User: How can a binder cover an oily patch on a protein while also satisfying the acids and bases around it? That is the problem at this site on a PTS EIIA type-2 domain-containing protein from Erysipelotrichales.

The target is: MTFFSSSLFLANEDTPNRDDVLPLLCKSMEELEYVNEGFLTSVMIRETAASTAFGNIAIPHSMEMEALKTCIGVAISQKGIRWDNHIVHVVLLVALNKIDKQIFHDLYEALVDLFSKEDVMERMKECTTFAQFEHMICTSISYQEEETA

The starting minibinder, 64 residues long, is: MDDDDDEEEERRRRRRREFLIHMILNQLFDFVVNVENHGVVDEDDIEFFLFLIELLFELLKTKK

Folding the sequences together gives this model.
């Protein structure tokens, strides 16, 4: 899984609201030159148009596939992040380059399956390092592939 | 019998179904807005849109 990075991972930062966490994740992406300036504004406009929050997870993204390099920023908050009428504990900020859209469609199904499991969400809240997060993602995807054999 | 296991599995399937519907609706929204903004779509995007529509209808038929 090449879209996640320790440079785009936040755990238990002081981000009580959506407007606190999205700028941090977007700034990291801009500094790495994965997105251009204006990406944050695009994400905020998209989120305002139709919230991406579902239960305790949000998957913010822009309307278009304008990323220079596809990446996913992760924020985990045990305390929670106020997201409109939701309190979310996991934020997956997606920046997508059009060249990767087919591969990312396959990833969406895996993410839905993974984050629909309540035990996964409880363990995810306790992640404090990127290595813990990455291990959970990789382990869960591998189990699914074996079950479908 | 393990009634708790059966109820937990049903809750998991319901949450998965609802989450999948939520993701599909978000992608359909993005598709419609992009068509309105640009007026042009490639054939792969149209095929994916139709796949999402078919999947959504199948999920809605099994609501019970």
């Amino acid at each position: 899984m090449t879209f996640f990075s320790s440079s785009l991972f936040l755990a238990n930062e002081d981000t009580p609201n959506r407007d606190d966490v999205l700028p941090l994740l977007c700034k990291s992406m801009e500094e790495l030159e994965y997105v251009n300036e204006g990406f944050l504004t695009s994400v905020m406009i998209r989120e305002t148009a139709a919230s991406t929050a579902f239960g305790n997870i949000a998957i913010p993204h822009s309307m278009e596939m304008e990323a220079l390099k596809t990446c996913i920023g992760v924020a985990i908050s045990q305390k929670g992040i106020r997201w409109d009428n939701h309190i979310v504990h996991v934020v997956l900020l997606v920046a997508l380059n059009k060249i990767d859209k087919q591969i990312f469609h396959d990833l969406y199904e895996a993410l839905v399956d993974l984050f629909s499991k309540e035990d996964v969400m409880e363990r995810m809240k306790e992640c404090t390092t990127f290595a813990q997060f990455e291990h959970m993602i990789c382990t869960s995807i591998s189990y699914q592939e074996e079950e479908t054999a | 019998m393990d009634d708790d296991d059966d109820e937990e599995e049903e809750r998991r399937r319901r949450r998965r179904r609802e989450f999948l519907i939520h993701m599909i609706l978000n992608q359909l929204f993005d598709f419609v807005v992009n068509v309105e903004n640009h007026g042009v779509v490639d054939e792969d995007d149209i095929e994916f849109f139709l796949f999402l529509i078919e999947l959504l209808f199948e999920l809605l038929k099994t609501k019970k």

Advisor: It needs both hydrophobic fit and well-placed charges. At the start, the binder's first helix lays Phe19, Leu20 and Met23 on a patch that includes target Phe54, Ile59, Tyr108 and Val112. Binder arginines meet target acids at one end, and binder Asp30 pairs with target Arg46 toward the other. The second helix makes limited contact. All structures and binding effects here, however plausible, are computed rather than measured.

User: Each round builds on the working design, the best so far. Is the N26Y and F48L variant likely to gain or lose affinity?

Advisor: It is predicted to lose affinity. In the starting design, Asn26 on the first helix hydrogen-bonds to target Arg46, and Phe48 on the second rests against target His105. The variant has no reliable placement, so the loss cannot be traced to either replacement.

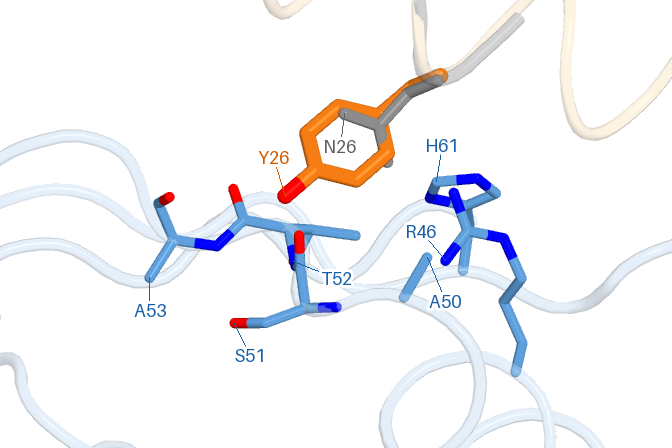
N26Y overlaid on the earlier pose near target Arg46 and His61, with the old side chain gray, the new one orange and target residues blue. Here and below, any dashes link polar atoms that lie close in one sampled model; some don't hold up in repeat predictions, and the text doesn't count them.

User: Is the interaction likely to be reinforced by R12H and Q27E?

Advisor: Yes, it is predicted to be reinforced, and this becomes the working design. On the first helix, Arg12 only grazes target Lys117, whereas His12 lies against both Ser116 and Lys117. Binder Glu27 has less contact with target Tyr108 than Gln27 does, and binder Arg16 gains a salt bridge to target Glu109. Either replacement could be responsible.

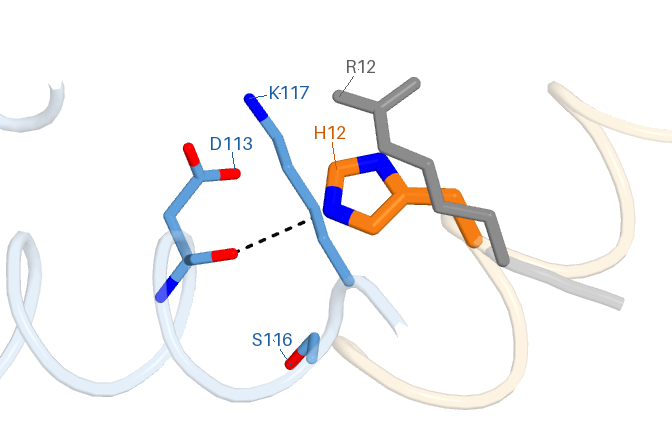
R12H beside target Asp113, Ser116 and Lys117.

User: Characterise the binding outcome of F19M with F48D.

Advisor: Predicted binding is greatly impaired. Binder Phe19 sits among target Phe54, Ile57, Ile59, Val112 and Phe115, a hollow that flexible methionine may fill less well. F48D also removes the ring next to target His105. No dependable complex emerges to separate these effects.

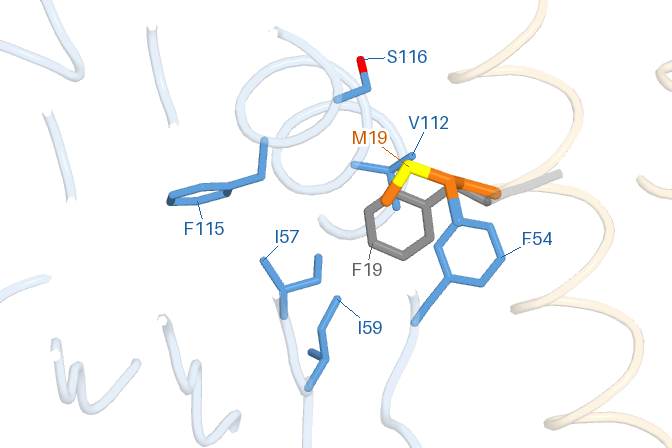
F19M among target Phe54, Ile57, Ile59, Val112 and Phe115.

User: If R15K and E27I were the only differences from the working design, would binding remain the same?

Advisor: No, it would be expected to fall sharply. Binder Arg15 pairs with target Glu118 and hydrogen-bonds to the backbone of target Ser116, a double role that lysine may struggle to fill. Binder Glu27 only brushes target His105 and Tyr108. Where the new side chains would sit is uncertain.

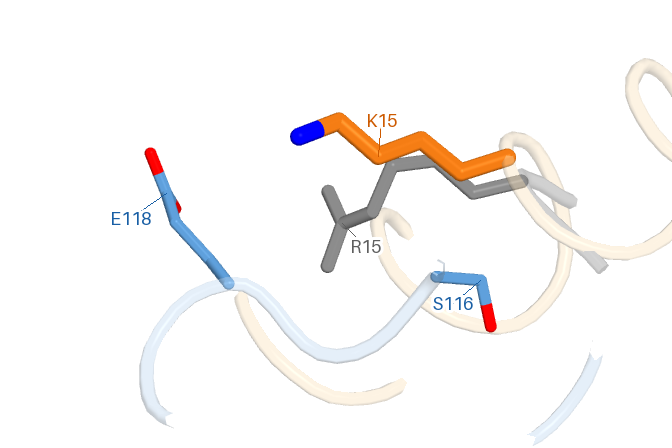
R15K beside target Ser116 and Glu118.

User: Assess whether E18S with V33L is likely to gain or lose affinity.

Advisor: A large loss is predicted. Both lie on the first helix, Glu18 against target Phe54 and Val33 against target Met63. Serine offers less surface and leucine needs more room, but without a trustworthy pose neither explanation can be confirmed.

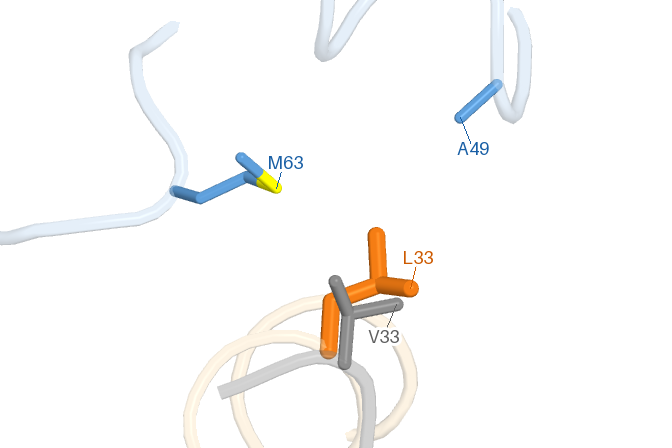
V33L near target Ala49 and Met63.

User: Are R16E and F48W likely to reinforce the interaction?

Advisor: No, they are predicted to undermine it. Binder Arg16 forms salt bridges with target Glu109 and Asp113, which would presumably repel a glutamate. Trp48 also brings a larger ring to the binder position beside target His105. The variant settles into no clear arrangement.

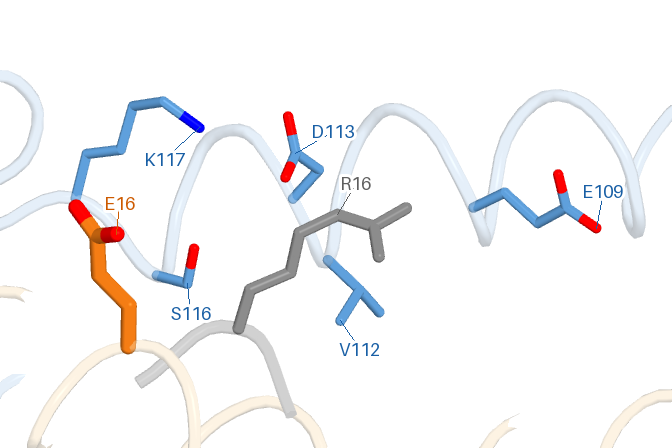
R16E near target Glu109, Asp113 and Lys117.

User: What is the binding outcome of R16Y with D42G?

Advisor: Predicted binding is about unchanged, so the working design stays. Binder Tyr16 gives up the salt bridges but hydrogen-bonds to target Glu109 and lies across Val112 and Asp113. In the binder's loop, Gly42 loses the aspartate's faint contact with target Lys98. Binder His12 also gains a hydrogen bond to target Asp113, so new contacts may offset the lost charge pairing.

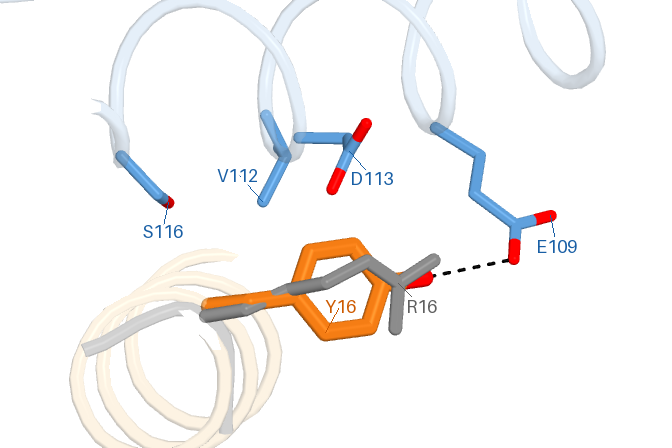
R16Y beside target Glu109, Val112 and Asp113.

User: With only R16P and F29W changed, would binding remain the same?

Advisor: No, it would be expected to decrease. Proline cannot keep Arg16's bridges to the target acids and tends to disrupt a helix. Binder Phe29 fits against target Arg46, Ala49, Ala50 and Met63, where tryptophan might be crowded. Both ideas are inferences, since the variant cannot be placed reliably.

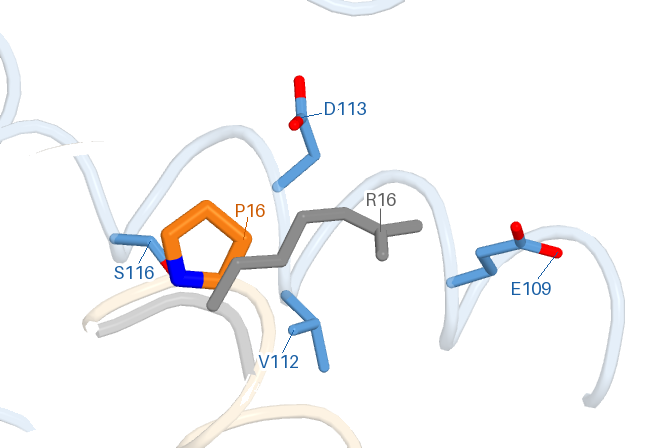
R16P overlaid on the earlier pose near target Glu109, Val112 and Asp113.

User: Is the R16E and D30E variant likely to gain or lose affinity?

Advisor: It is predicted to lose a great deal. R16E again puts an acid where the binder faces target acids. Binder Asp30 pairs with target Arg46 and hydrogen-bonds to target His61, and glutamate's extra carbon could upset that geometry. No convincing pose shows the new contacts.

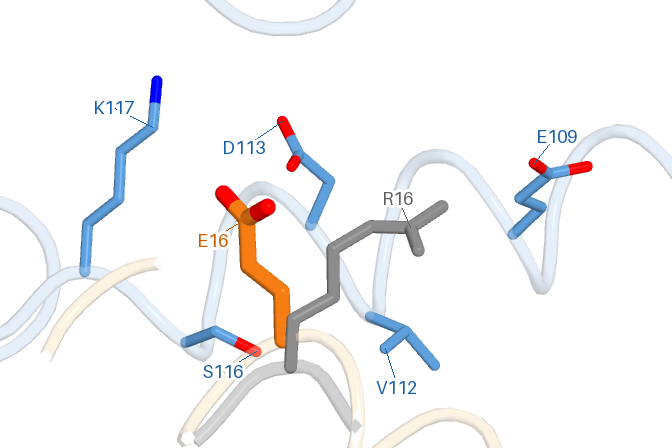
R16E overlaid on the earlier pose near target Glu109 and Asp113.

User: Is the interaction likely to be reinforced by F19L, L20Q and D45E?

Advisor: No, it is predicted to be undermined. Binder Leu19 keeps target Phe54, Val112 and Phe115 but no longer reaches Ile57 or Ile59, suggesting an underfilled hollow. Binder Gln20 touches target Val112, as leucine does. On the second helix, Glu45 trades the aspartate's salt bridge with target Lys101 for a glancing contact with Lys98.

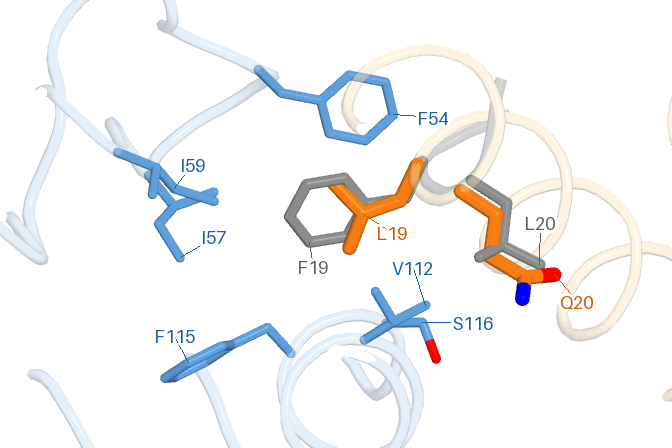
F19L and L20Q near target Phe54, Ile57, Ile59 and Val112.

User: Characterise the outcome of R16F, E18D and F19L together.

Advisor: Modelled binding is severely impaired. The binder loses the charge that pairs with target Glu109 and Asp113, while its side chains against target Phe54 get smaller. These costs may add up, though the variant's contacts remain unresolved.

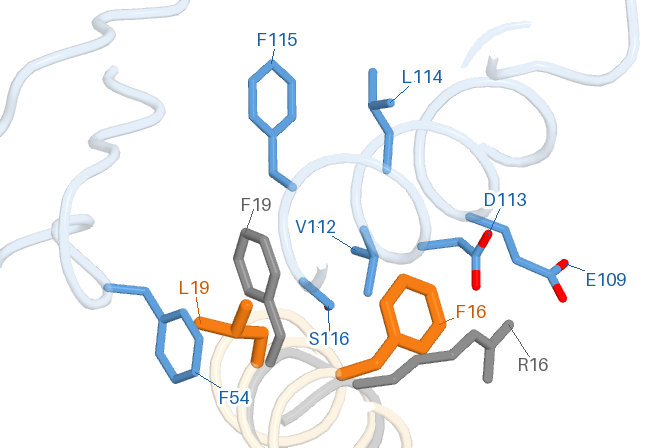
R16F and F19L overlaid on the earlier pose near target Phe54, Val112 and Asp113.

User: If D30A, N34I and F48D were the only differences, would binding remain the same?

Advisor: No, it would be expected to increase greatly, and this becomes the working design. The binder shifts on the target. Its Ala30 still touches target Arg46, while its Glu27 takes over Asp30's salt bridge to Arg46 and hydrogen bond to target His61. Binder Ile34 exchanges the asparagine's hydrogen bond to the backbone of target Met63 for packing against target Ile45, Arg46 and Ala49.

Binder Asp48 leaves target His105, pairs with Lys98 and Lys101, and hydrogen-bonds to the Met65 backbone. Since F48D also appears in a large predicted loss alongside F19M, its value may depend on the accompanying residues.

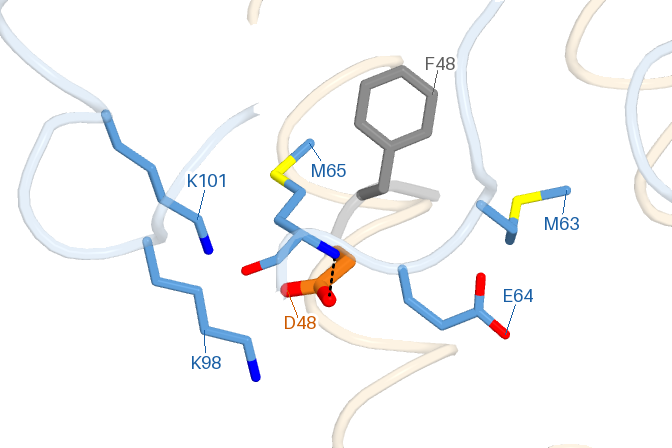
F48D near target Met65, Lys98 and Lys101, with the old binder overlaid on the new pose.

User: Assess E18D, E27V and L55F for a gain or loss of affinity.

Advisor: A loss is predicted. Binder Val27 cannot make glutamate's polar bonds with target Arg46 and His61, a plausible cause. On the second helix, Phe55 adds target Phe104 to leucine's contacts with His105 and Tyr108, but binder Asp48 loses its bonds to target Lys101 and the Met65 backbone. Either acid at binder position 18 only skims target Phe54.

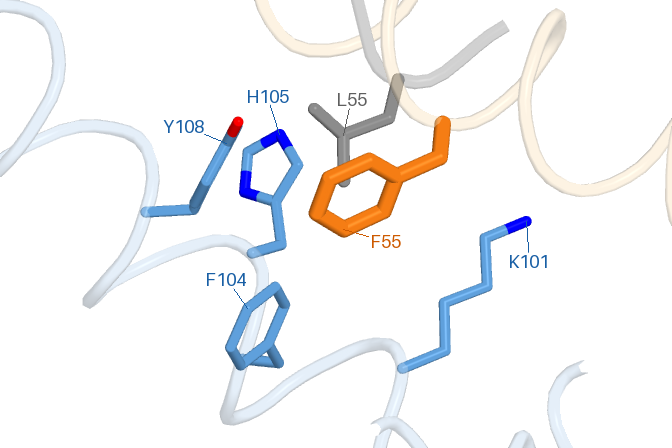
L55F beside target Phe104, His105 and Tyr108.

User: Are F19M and D48F likely to reinforce the interaction?

Advisor: No, they are predicted to undermine it badly. Binder Met19 keeps target Val112 but loses Phe54. Binder Phe48 lies against target Met65, Phe104 and His105, giving up the aspartate's lysine bridges and backbone hydrogen bond. The added packing apparently cannot repay the combined losses.

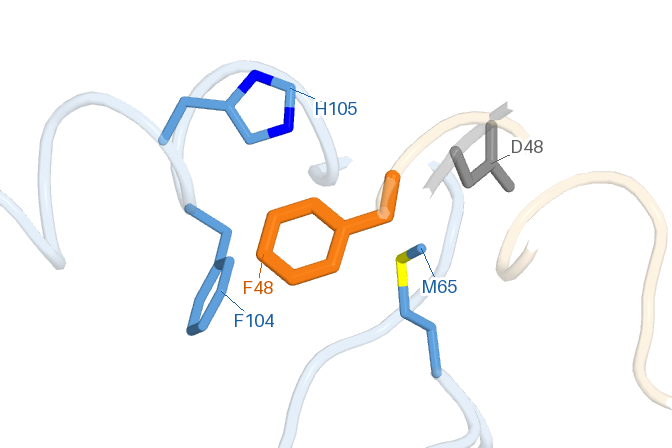
D48F near target Met65, Phe104 and His105, with the old binder overlaid on the new pose.

User: How would you characterise binding with E18H, F19N and L55W?

Advisor: It is impaired in the prediction. Binder His18 has no stable target contact. Binder Asn19 keeps target Phe54 and hydrogen-bonds to Ser116 but loses Val112, while binder Trp55 hydrogen-bonds to target His105 but loses Tyr108. Polar bonds seem a poor exchange for hydrophobic coverage here.

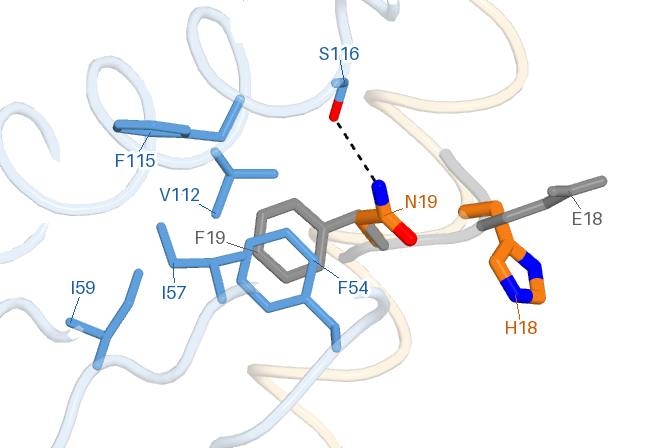
F19N and E18H near target Phe54, Val112 and Ser116.

User: If only E18A and D45M differed, would binding stay the same?

Advisor: No, it would be expected to increase, and both replacements join the working design. Binder Asp45 sits close to target Glu64 and Glu66. Methionine removes that likely repulsion and nestles against target Met63. Binder Ala18, like the glutamate, hardly meets target Phe54, but nearby binder Phe19 regains target Ile59 and binder His22 hydrogen-bonds to the backbone of target Ala53. Both replacements may contribute.

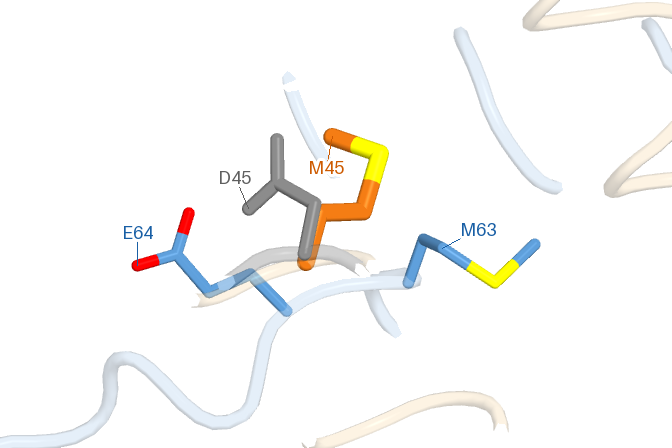
D45M beside target Met63 and Glu64.

User: Is A18S with L20A likely to gain or lose affinity?

Advisor: It is predicted to lose affinity. Binder position 18 stays at the fringe of target Phe54, while Ala20 loses leucine's contact with target Val112. That lost hydrophobic contact is the more evident explanation, although it is not tested alone.

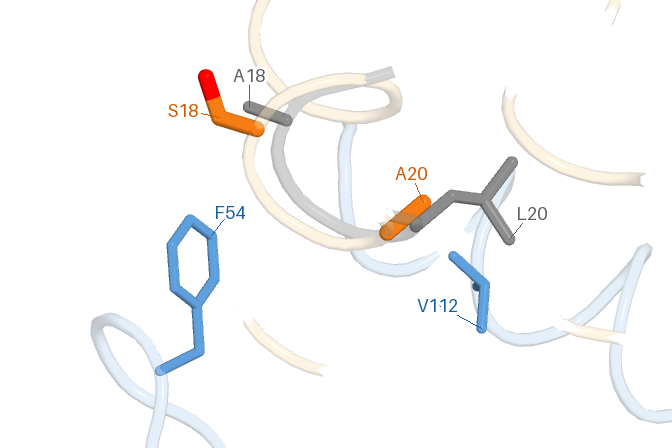
A18S and L20A near target Phe54 and Val112.

User: Is the interaction likely to be reinforced by R16K, F51M and L55Q?

Advisor: No, it is predicted to be strongly undermined. Binder Lys16 preserves the salt bridge to target Asp113, though neighbouring Arg15 loses its hydrogen bond to the target backbone. On the second helix, Phe51 covers target Lys101 and Phe104, and Leu55 covers target Phe104, His105 and Tyr108. Their replacements scarcely reach the target, which suggests that this packing matters.

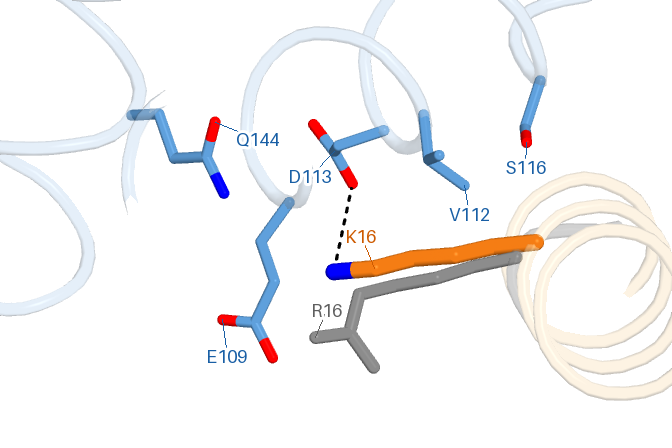
R16K near target Glu109, Asp113 and Ser116.

User: Which design is best overall?

Advisor: The one carrying R12H, E18A, Q27E, D30A, N34I, D45M and F48D. Its interface is modelled with confidence, and its predicted binding is far better than that of the start.

Its sequence is: MDDDDDEEEERHRRRRRAFLIHMILNELFAFVVIVENHGVVDEDMIEDFLFLIELLFELLKTKK

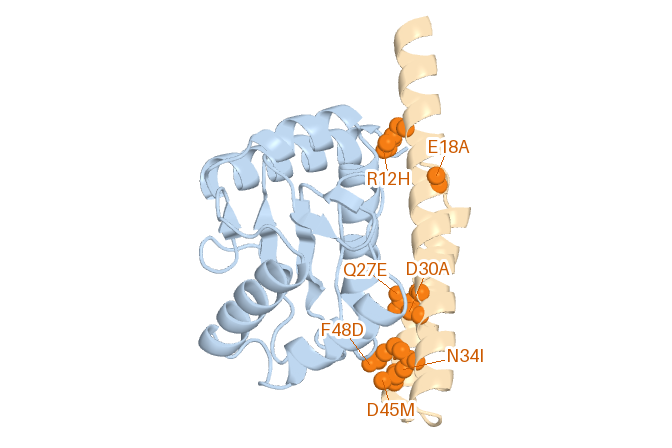
The whole final complex, with the target pale blue, the binder pale orange and side chains that differ from the start as orange spheres.

User: What does this target want from a binder?

Advisor: The predictions favor hydrophobic coverage from both helices. On the first, that means Phe19 against target Phe54, Ile59 and Val112, Leu20 against target Val112, and Ile34 against target Ile45 and Ala49. On the second, it means Met45 against target Met63, and Phe51 and Leu55 over the target surface formed by Phe104, His105 and Tyr108.

Around that core, they favor matched polar groups: binder His12 near target Asp113 and Ser116, Arg15 facing target Glu118, and Asp48 between target Lys98 and Lys101. Binder Glu27 suits target Arg46 and His61 in the pose that has a small alanine at binder position 30. Binder Arg16 suits target Asp113, although tyrosine there appears tolerated.

They disfavor variants that replace Phe19, trim Leu20, make position 55 polar, or set an acid against target acids at binder position 16 or, in the shifted pose, 45. Every round combines replacements, so these preferences are inferences, and each is best judged in the pose the binder adopts.